Interviewer: An arginine stands out on a strand at this site, offering both backbone and charge to a partner. It belongs to our target, a zinc-binding Pro-Ala-Ala-Arg (PAAR) domain protein from Rhodanobacteraceae, involved in type VI secretion.

The target sequence: MTGRLIVVGDLHSHGGTMEHGCAHARIDGLAIVRLGDEAACPQHGKTRVATASSGIRYHGAVAACDGDELECGAVLMARQHRVTRI

The starting minibinder, 71 residues long: GINLPFNENYSARPRFEEDPGIRPKDLELEVVRDGSLTRIDLKFRDEVLLRFVGPDYDDRVIRRFRRALRQ

Backbone model:
């Protein structure tokens, strides 16, 4: 199944944005978000990326895709159209 | 893993974690130009694994992709 990669600035379904990613892996200047990266949830506070479905590692951690989830249950939503895991 | 050249906005060196049998020489690039955009598909036995789309994939960038696969 296809999935566009998540970058810093993308929204999650609980109303927050992804604020942390890999400093050394960027799409159009925005850091790629990976499994275990810290996120802030307006409803649940500090949380982390819980699933990452891309199968691609950037500096040791797997990149998250559209539809992956935070530990608090929020669903990540990709906006960029440059890079897709097919 | 495979080291792929990217523009300054995408510096990733992706590693396909789940298939130890895939070597750079087993991969094929398919390049399609459509209007102002170029699509680069990284394929294994006709299955697209990773797709790049952008207006800035000129011939120099594509040559770097191909060079990376020969290594």
């Amino acid at each position: 199944m296809t999935g566009r990669l998540i970058v810093v600035g993308d929204l999650h379904s609980h109303g927050g944005t992804m604020e942390h990613g890999c400093a050394h892996a960027r799409i159009d200047g925005l850091a790629i978000v990976r499994l275990g990266d810290e996120a802030a949830c307006p409803q649940h506070g500090k949380t982390r990326v819980a699933t990452a479905s891309s199968g691609i590692r950037y500096h040791g951690a797997v990149a998250a895709c559209d539809g992956d989830e935070l530990e608090c249950g929020a669903v990540l939503m990709a906006r960029q159209h440059r890079v897709t895991r097919i | 893993g495979i080291n792929l050249p990217f523009n300054e906005n995408y510096s990733a060196r992706p590693r396909f974690e789940e298939d130890p049998g895939i070597r750079p020489k087993d991969l094929e690039l398919e390049v399609v130009r459509d209007g102002s955009l170029t699509r680069i598909d990284l394929k294994f036995r006709d299955e697209v694994l990773l797709r790049f789309v952008g207006p800035d994939y000129d011939d120099r960038v594509i040559r770097r992709f191909r060079r990376a696969l020969r290594q």

How do they meet?

Designer: Every structure and change in binding here is computed, not measured. Binder Arg15 pairs backbones with that arginine, target Arg57, while binder Glu17 forms a salt bridge to it. Another binder strand, Val48 to Val53, runs along the target's tail, Arg82 to Ile86. Each trial mutates the incumbent, the best binder so far.

Interviewer: What do R13K and R51I do together?

Designer: Computed binding goes down sharply. Binder Arg13 originally grazes target Arg57, while binder Arg51 pairs backbones with target Thr84 and rests against Ile86. The variant has no reliable placement, and the mutations' effects cannot be separated.

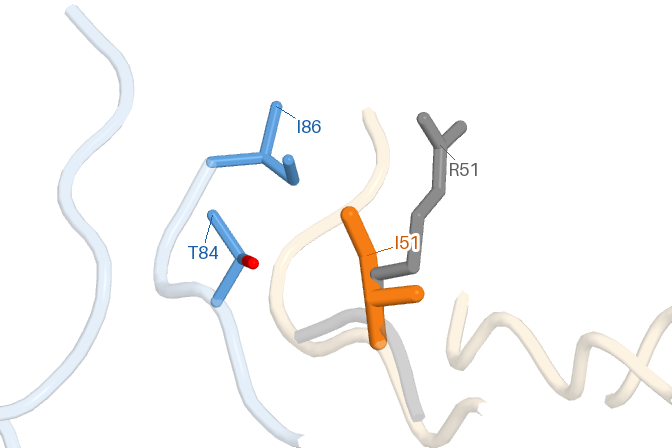
R51I overlaid on the earlier pose, with the old side chain gray, the new one orange, and target Thr84 and Ile86 blue. The close-ups each come from a single predicted structure, whose polar contacts are dashed; a bond that most other predictions lack is treated as absent in the text.

Interviewer: And R51Y alone?

Designer: It is strongly disfavored by the calculation, leaving no dependable complex. Tyrosine can make the same backbone hydrogen bonds, so the arginine side chain probably matters, perhaps by laying its flexible stem against target Ile86.

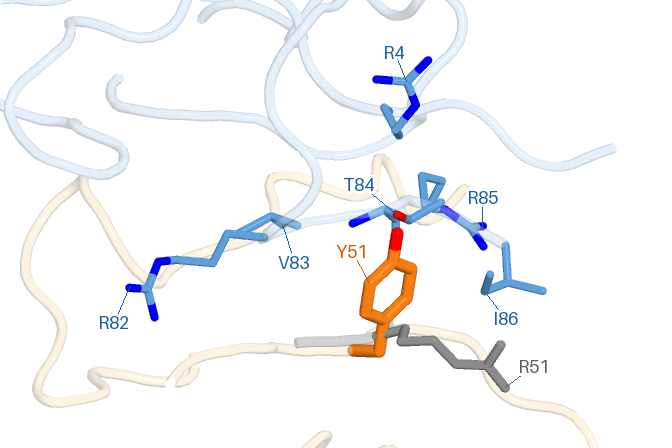
R51Y overlaid on the earlier pose, near target Arg4 and Arg82 through Ile86.

Interviewer: What about A12D with E17D?

Designer: The pair underperforms badly in silico, with no trustworthy pose. Binder Ala12 starts out brushing target Ala25 and Tyr58, where a charge may be unwelcome. Aspartate keeps binder Glu17's charge but may be too short to reach target Arg57.

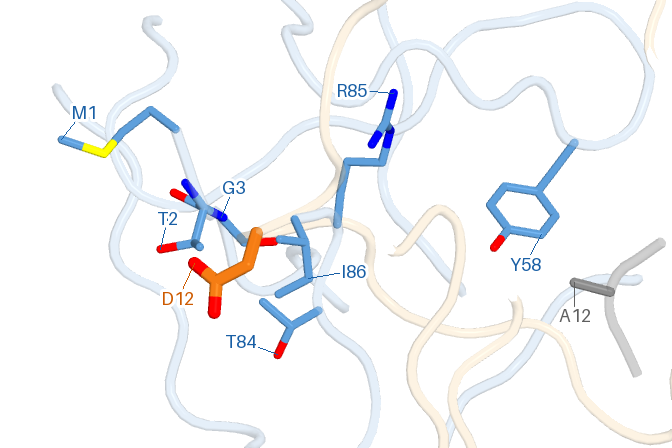
A12D overlaid on the earlier pose, with target residues including Tyr58 and Thr84 through Ile86.

Interviewer: How does A12M with R51K fare?

Designer: Predicted binding is reduced, and the new contacts are uncertain. Lysine preserves the charge beside target Ile86 but not arginine's shape, while methionine adds bulk near target Tyr58. Either could be responsible.

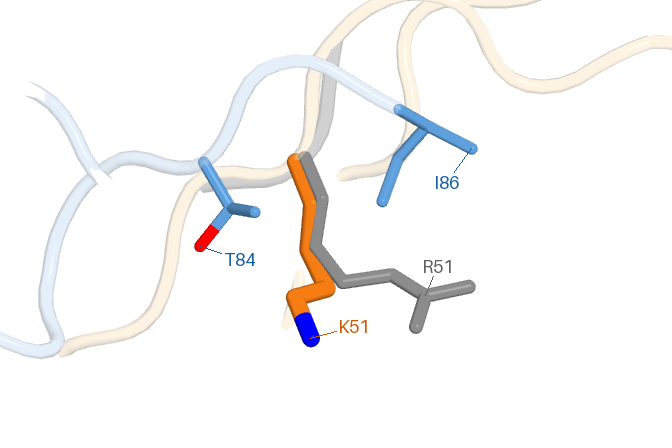
R51K beside target Thr84 and Ile86.

Interviewer: And A12S with R15S?

Designer: Computed binding goes up, making this the incumbent. Binder Ser15 keeps the backbone pairing with target Arg57 without placing a positive charge beside it, which plausibly relieves repulsion. Binder Ser12 lightly touches target His24, Tyr58 and His59, and binder Glu18 gains a salt bridge to target Arg85. Neither mutation can take sole credit.

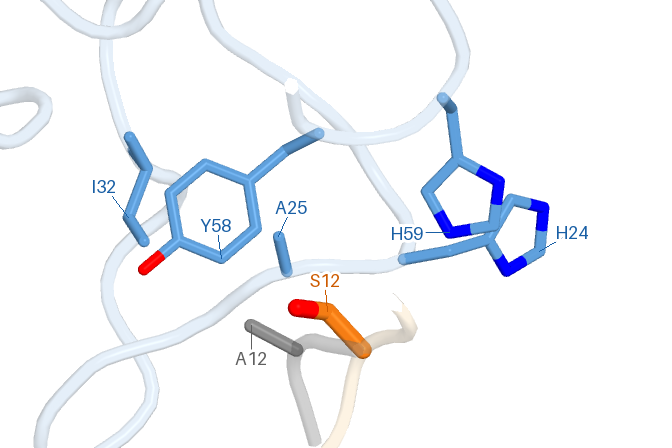
A12S among target His24, Ala25, Ile32, Tyr58 and His59.

Interviewer: What follows from F6L and R13D?

Designer: They are predicted to stabilize the complex, and both carry forward. Binder Phe6 grazes target Arg26 and Tyr58, and binder Arg13 grazes target Arg57 and His59; neither replacement holds a lasting contact. The pose shifts, bringing binder Tyr10 against target Ala25 and binder Phe16 against target Gly55 instead of Ile56. Less positive charge may suit this arginine-rich surface.

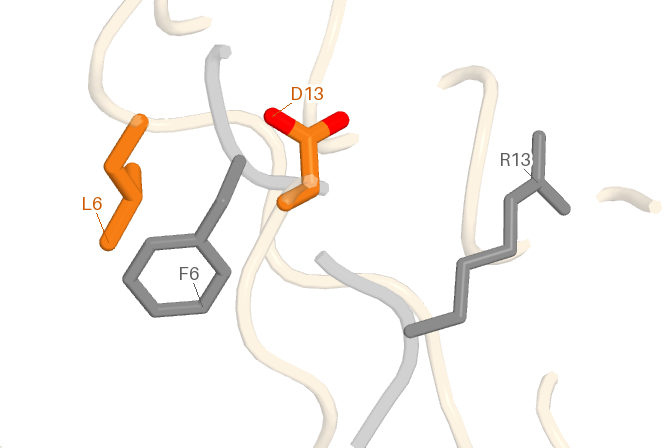
F6L and R13D, with the old binder overlaid on the new pose.

Interviewer: What about S11E with S15I?

Designer: Predicted binding is greatly reduced. Binder Ser15 now hydrogen bonds to target Arg57 in addition to pairing backbones; isoleucine loses both and leans on target His59 as the binder moves. Binder position 11 trades a glancing contact with target His59 for one with Arg26. Broken strand pairing is a likely cost.

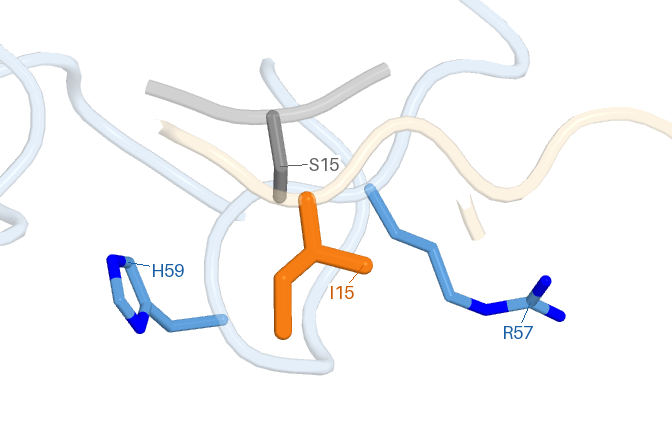
S15I near target Arg57 and His59, with the old binder overlaid on the new pose.

Interviewer: And E17I with G54F?

Designer: The calculation strongly disfavors them and finds no convincing arrangement. Isoleucine cannot form binder Glu17's salt bridge to target Arg57, and phenylalanine may crowd a spot where glycine just reaches target Arg82.

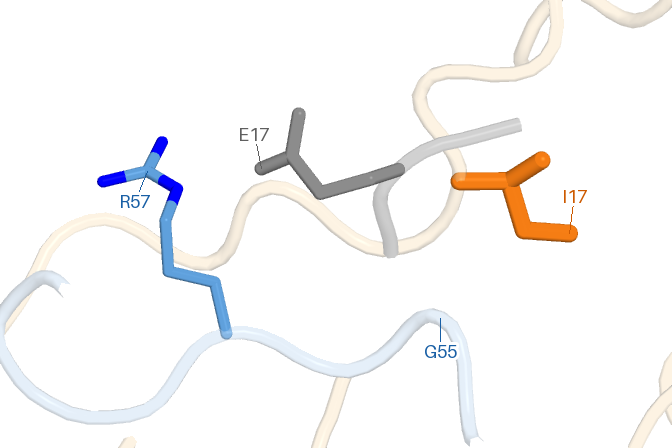
E17I overlaid on the earlier pose, beside target Gly55 and Arg57.

Interviewer: What does Y10K do?

Designer: Computed binding drops steeply. Binder Tyr10 lies against target Ala25 and Tyr58 and hydrogen bonds to the backbone of target Arg26. Lysine makes no persistent contact, suggesting that this patch prefers a broad ring to a flexible cation.

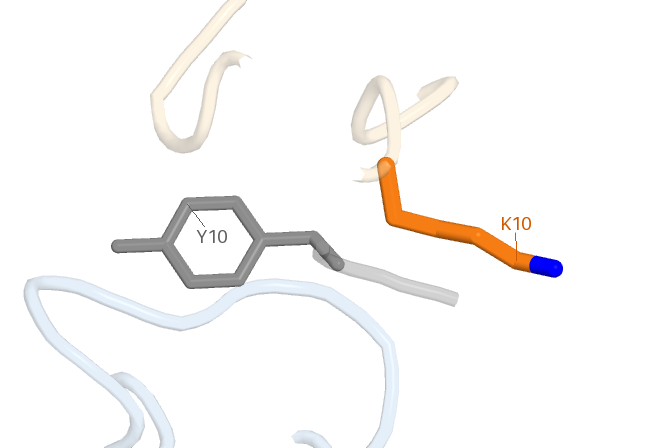
Y10K, with the old binder overlaid on the new pose.

Interviewer: How about L49R and R51E?

Designer: They are predicted to destabilize the complex severely, leaving its geometry unresolved. The original residues pair backbones with target Ile86 and Thr84. The new arginine may repel target Arg85, while glutamate replaces a side chain already found sensitive.

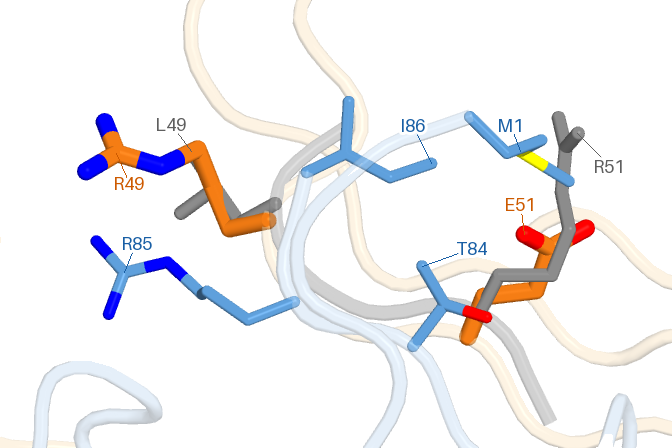
R51E and L49R overlaid on the earlier pose, near target Met1, Thr84, Arg85 and Ile86.

Interviewer: And S11Q with L50T?

Designer: This trial underperforms heavily in silico, without a credible docking. Binder Ser11 only skims target His59, but binder Leu50 nestles against target Ile56 and Arg85. Smaller, more polar threonine probably fills that space poorly, though its effect is not isolated.

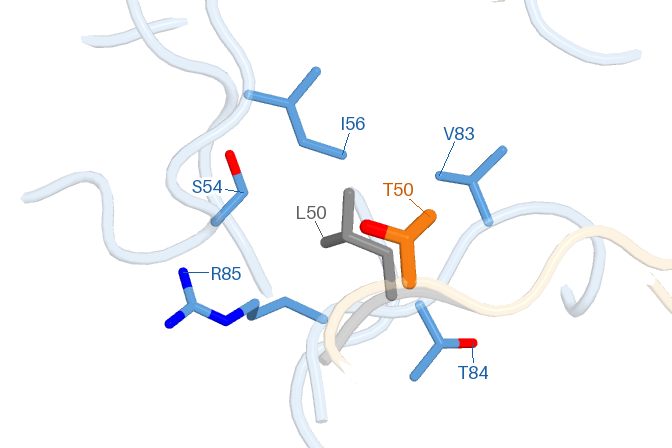
L50T overlaid on the earlier pose, with target residues including Ile56, Val83 and Arg85.

Interviewer: What happens with R51F and Y57F?

Designer: Predicted binding is much reduced, and no clear pose emerges. A ring again replaces binder Arg51 beside target Ile86, echoing R51Y. Binder Tyr57, lightly touching target Arg82, also loses its hydroxyl, which could contribute.

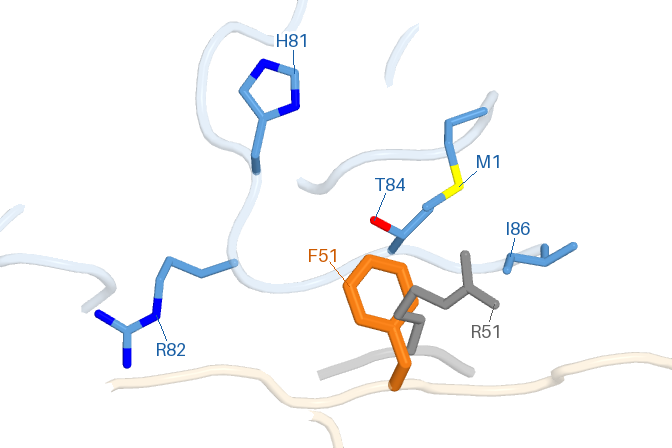
R51F overlaid on the earlier pose, with target residues including Arg82, Thr84 and Ile86.

Interviewer: And L49D with V53E?

Designer: Computed binding goes far down, even though binder Asp49 gains a salt bridge to target Arg85. Binder Glu53 keeps valine's backbone pairing with target Arg82 but loses a further hydrogen bond there. The binder also shifts, and its Ser15 unpairs from target Arg57. The new charge pair apparently cannot repay those losses.

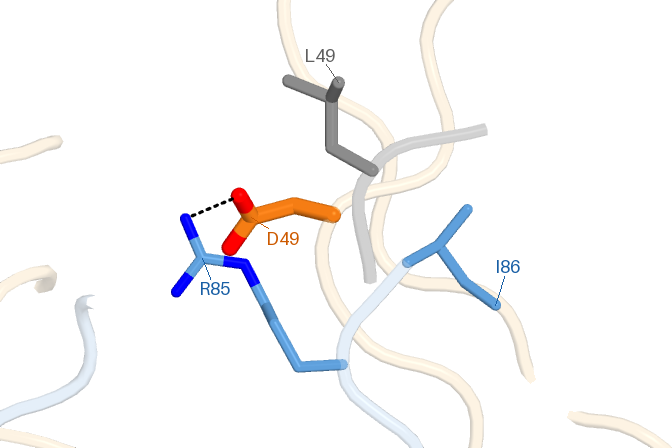
L49D beside target Arg85 and Ile86.

Interviewer: What about E17R with V53A?

Designer: They are heavily disfavored by the calculation, with no reliable placement. Reversing binder Glu17's charge probably turns attraction to target Arg57 into repulsion. Alanine, a poorer strand former than valine, may also loosen the pairing with target Arg82.

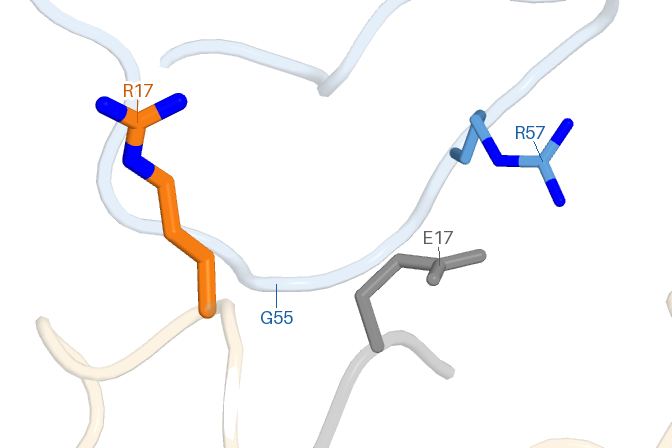
E17R overlaid on the earlier pose, near target Gly55 and Arg57.

Interviewer: How does P14M fare?

Designer: It outperforms the incumbent in silico and replaces it. Proline contacts target Tyr58, whereas methionine reaches both Tyr58 and Ile56, so the longer nonpolar chain seems to cover this patch better. Binder Ser12 also settles against target Ala25 and Tyr58, and binder Leu6 against target Arg26, although binder Leu50 leaves target Arg85.

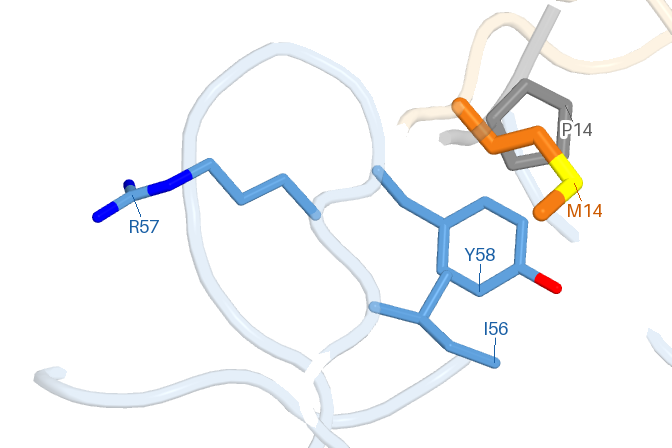
P14M beside target Ile56, Arg57 and Tyr58.

Interviewer: And Y10W?

Designer: Predicted binding is essentially unchanged, so tyrosine stays. In this incumbent it rests on target His24; tryptophan instead pairs backbones with target Arg26. Binder Ser11 takes over from Ser12 against target Ala25 and Tyr58, suggesting a roughly even exchange.

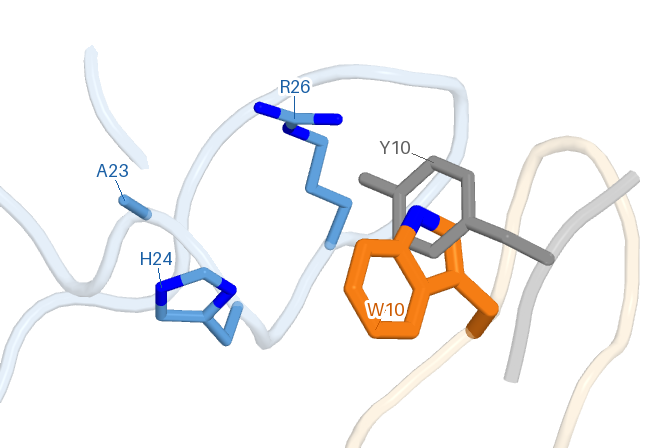
Y10W near target Ala23, His24 and Arg26, with the old binder overlaid on the new pose.

Interviewer: What does F16Y do?

Designer: It is predicted to destabilize the complex greatly. Binder Phe16 lies against target Ile56 and Arg85. Tyrosine keeps the arginine contact and adds a hydrogen bond there, but loses the isoleucine, while binder Leu50 parts from target Val83. Accommodating the hydroxyl appears to cost valuable nonpolar packing.

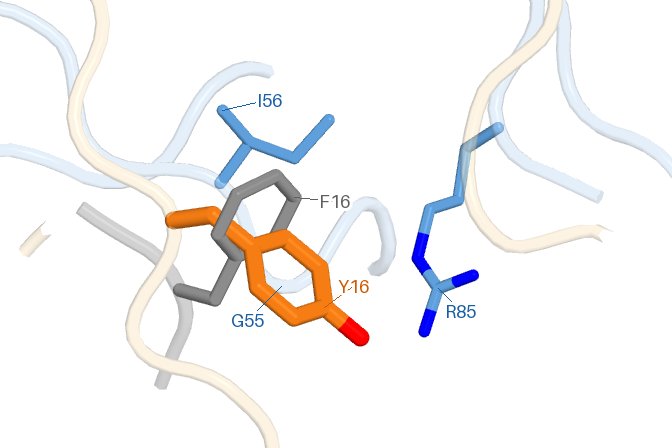
F16Y beside target Gly55, Ile56 and Arg85.

Interviewer: And E17Y?

Designer: Computed binding goes down. Tyrosine retains the backbone pairing with target Gly55 and the packing against Arg57 and Val62, but not the salt bridge. Binder Glu18 also loses its bridge to target Arg85. Charge therefore seems to add something that packing cannot supply.

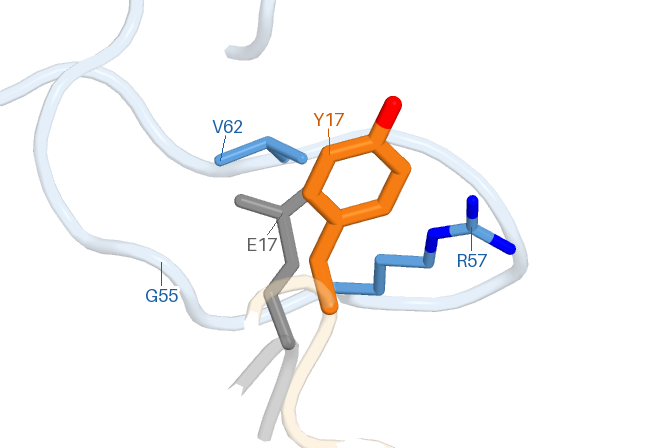
E17Y among target Gly55, Arg57 and Val62.

Interviewer: What about Y10K with D13L?

Designer: The pair underperforms by a wide margin in silico. Lysine gives up tyrosine's contact with target His24. Binder Asp13, now pairing backbones with target His59, becomes a leucine that merely brushes target Arg57 through His59. Y10K is costly alone in an earlier design, so leucine's share is unclear.

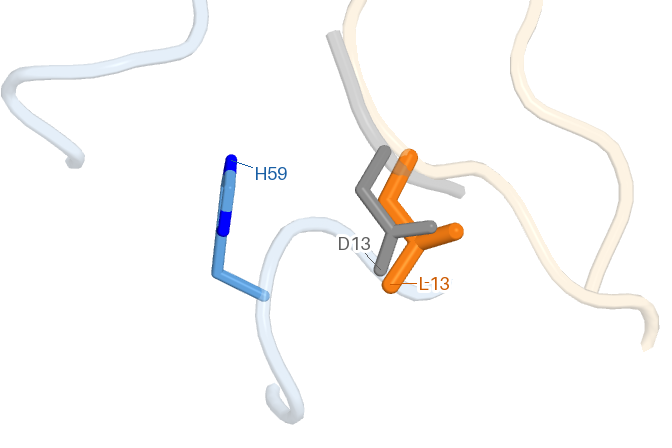
D13L beside target His59.

Interviewer: Which design comes out best overall?

Designer: The one carrying F6L, A12S, R13D, P14M and R15S, whose predicted binding is greatly improved over the start.

Its sequence: GINLPLNENYSSDMSFEEDPGIRPKDLELEVVRDGSLTRIDLKFRDEVLLRFVGPDYDDRVIRRFRRALRQ

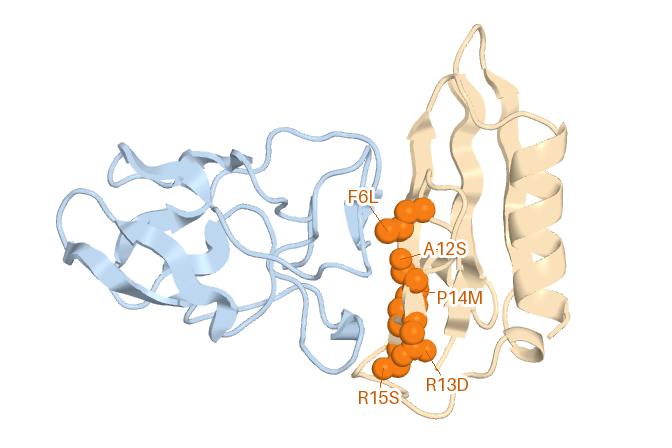
The final complex, with the target pale blue, the binder pale orange, and side chains that differ from the start as orange spheres.

Interviewer: What does this target want from a binder?

Designer: The predictions favor backbone pairing along target Gly55 to His59 and Arg82 to Ile86. Along the first stretch, they favor a small polar residue at binder position 15 and glutamate at 17 facing target Arg57, with nonpolar binder Met14 and Phe16 covering target Ile56. Along the second, they favor keeping binder Leu50 against target Ile56 and Val83, and binder Arg51 against target Ile86. Nearer target His24, they prefer an aromatic ring at binder position 10 and, more tentatively, a small residue at 12.

They disfavor lysine at binder position 10, a hydroxyl on the ring at 16, and losing glutamate at 17. Shedding positive charge near target Arg57 appears helpful, but that does not extend to binder Arg51: every variant replacing it has lower computed binding. New salt bridges or hydrogen bonds seem a poor trade when strand pairing or nonpolar packing is lost.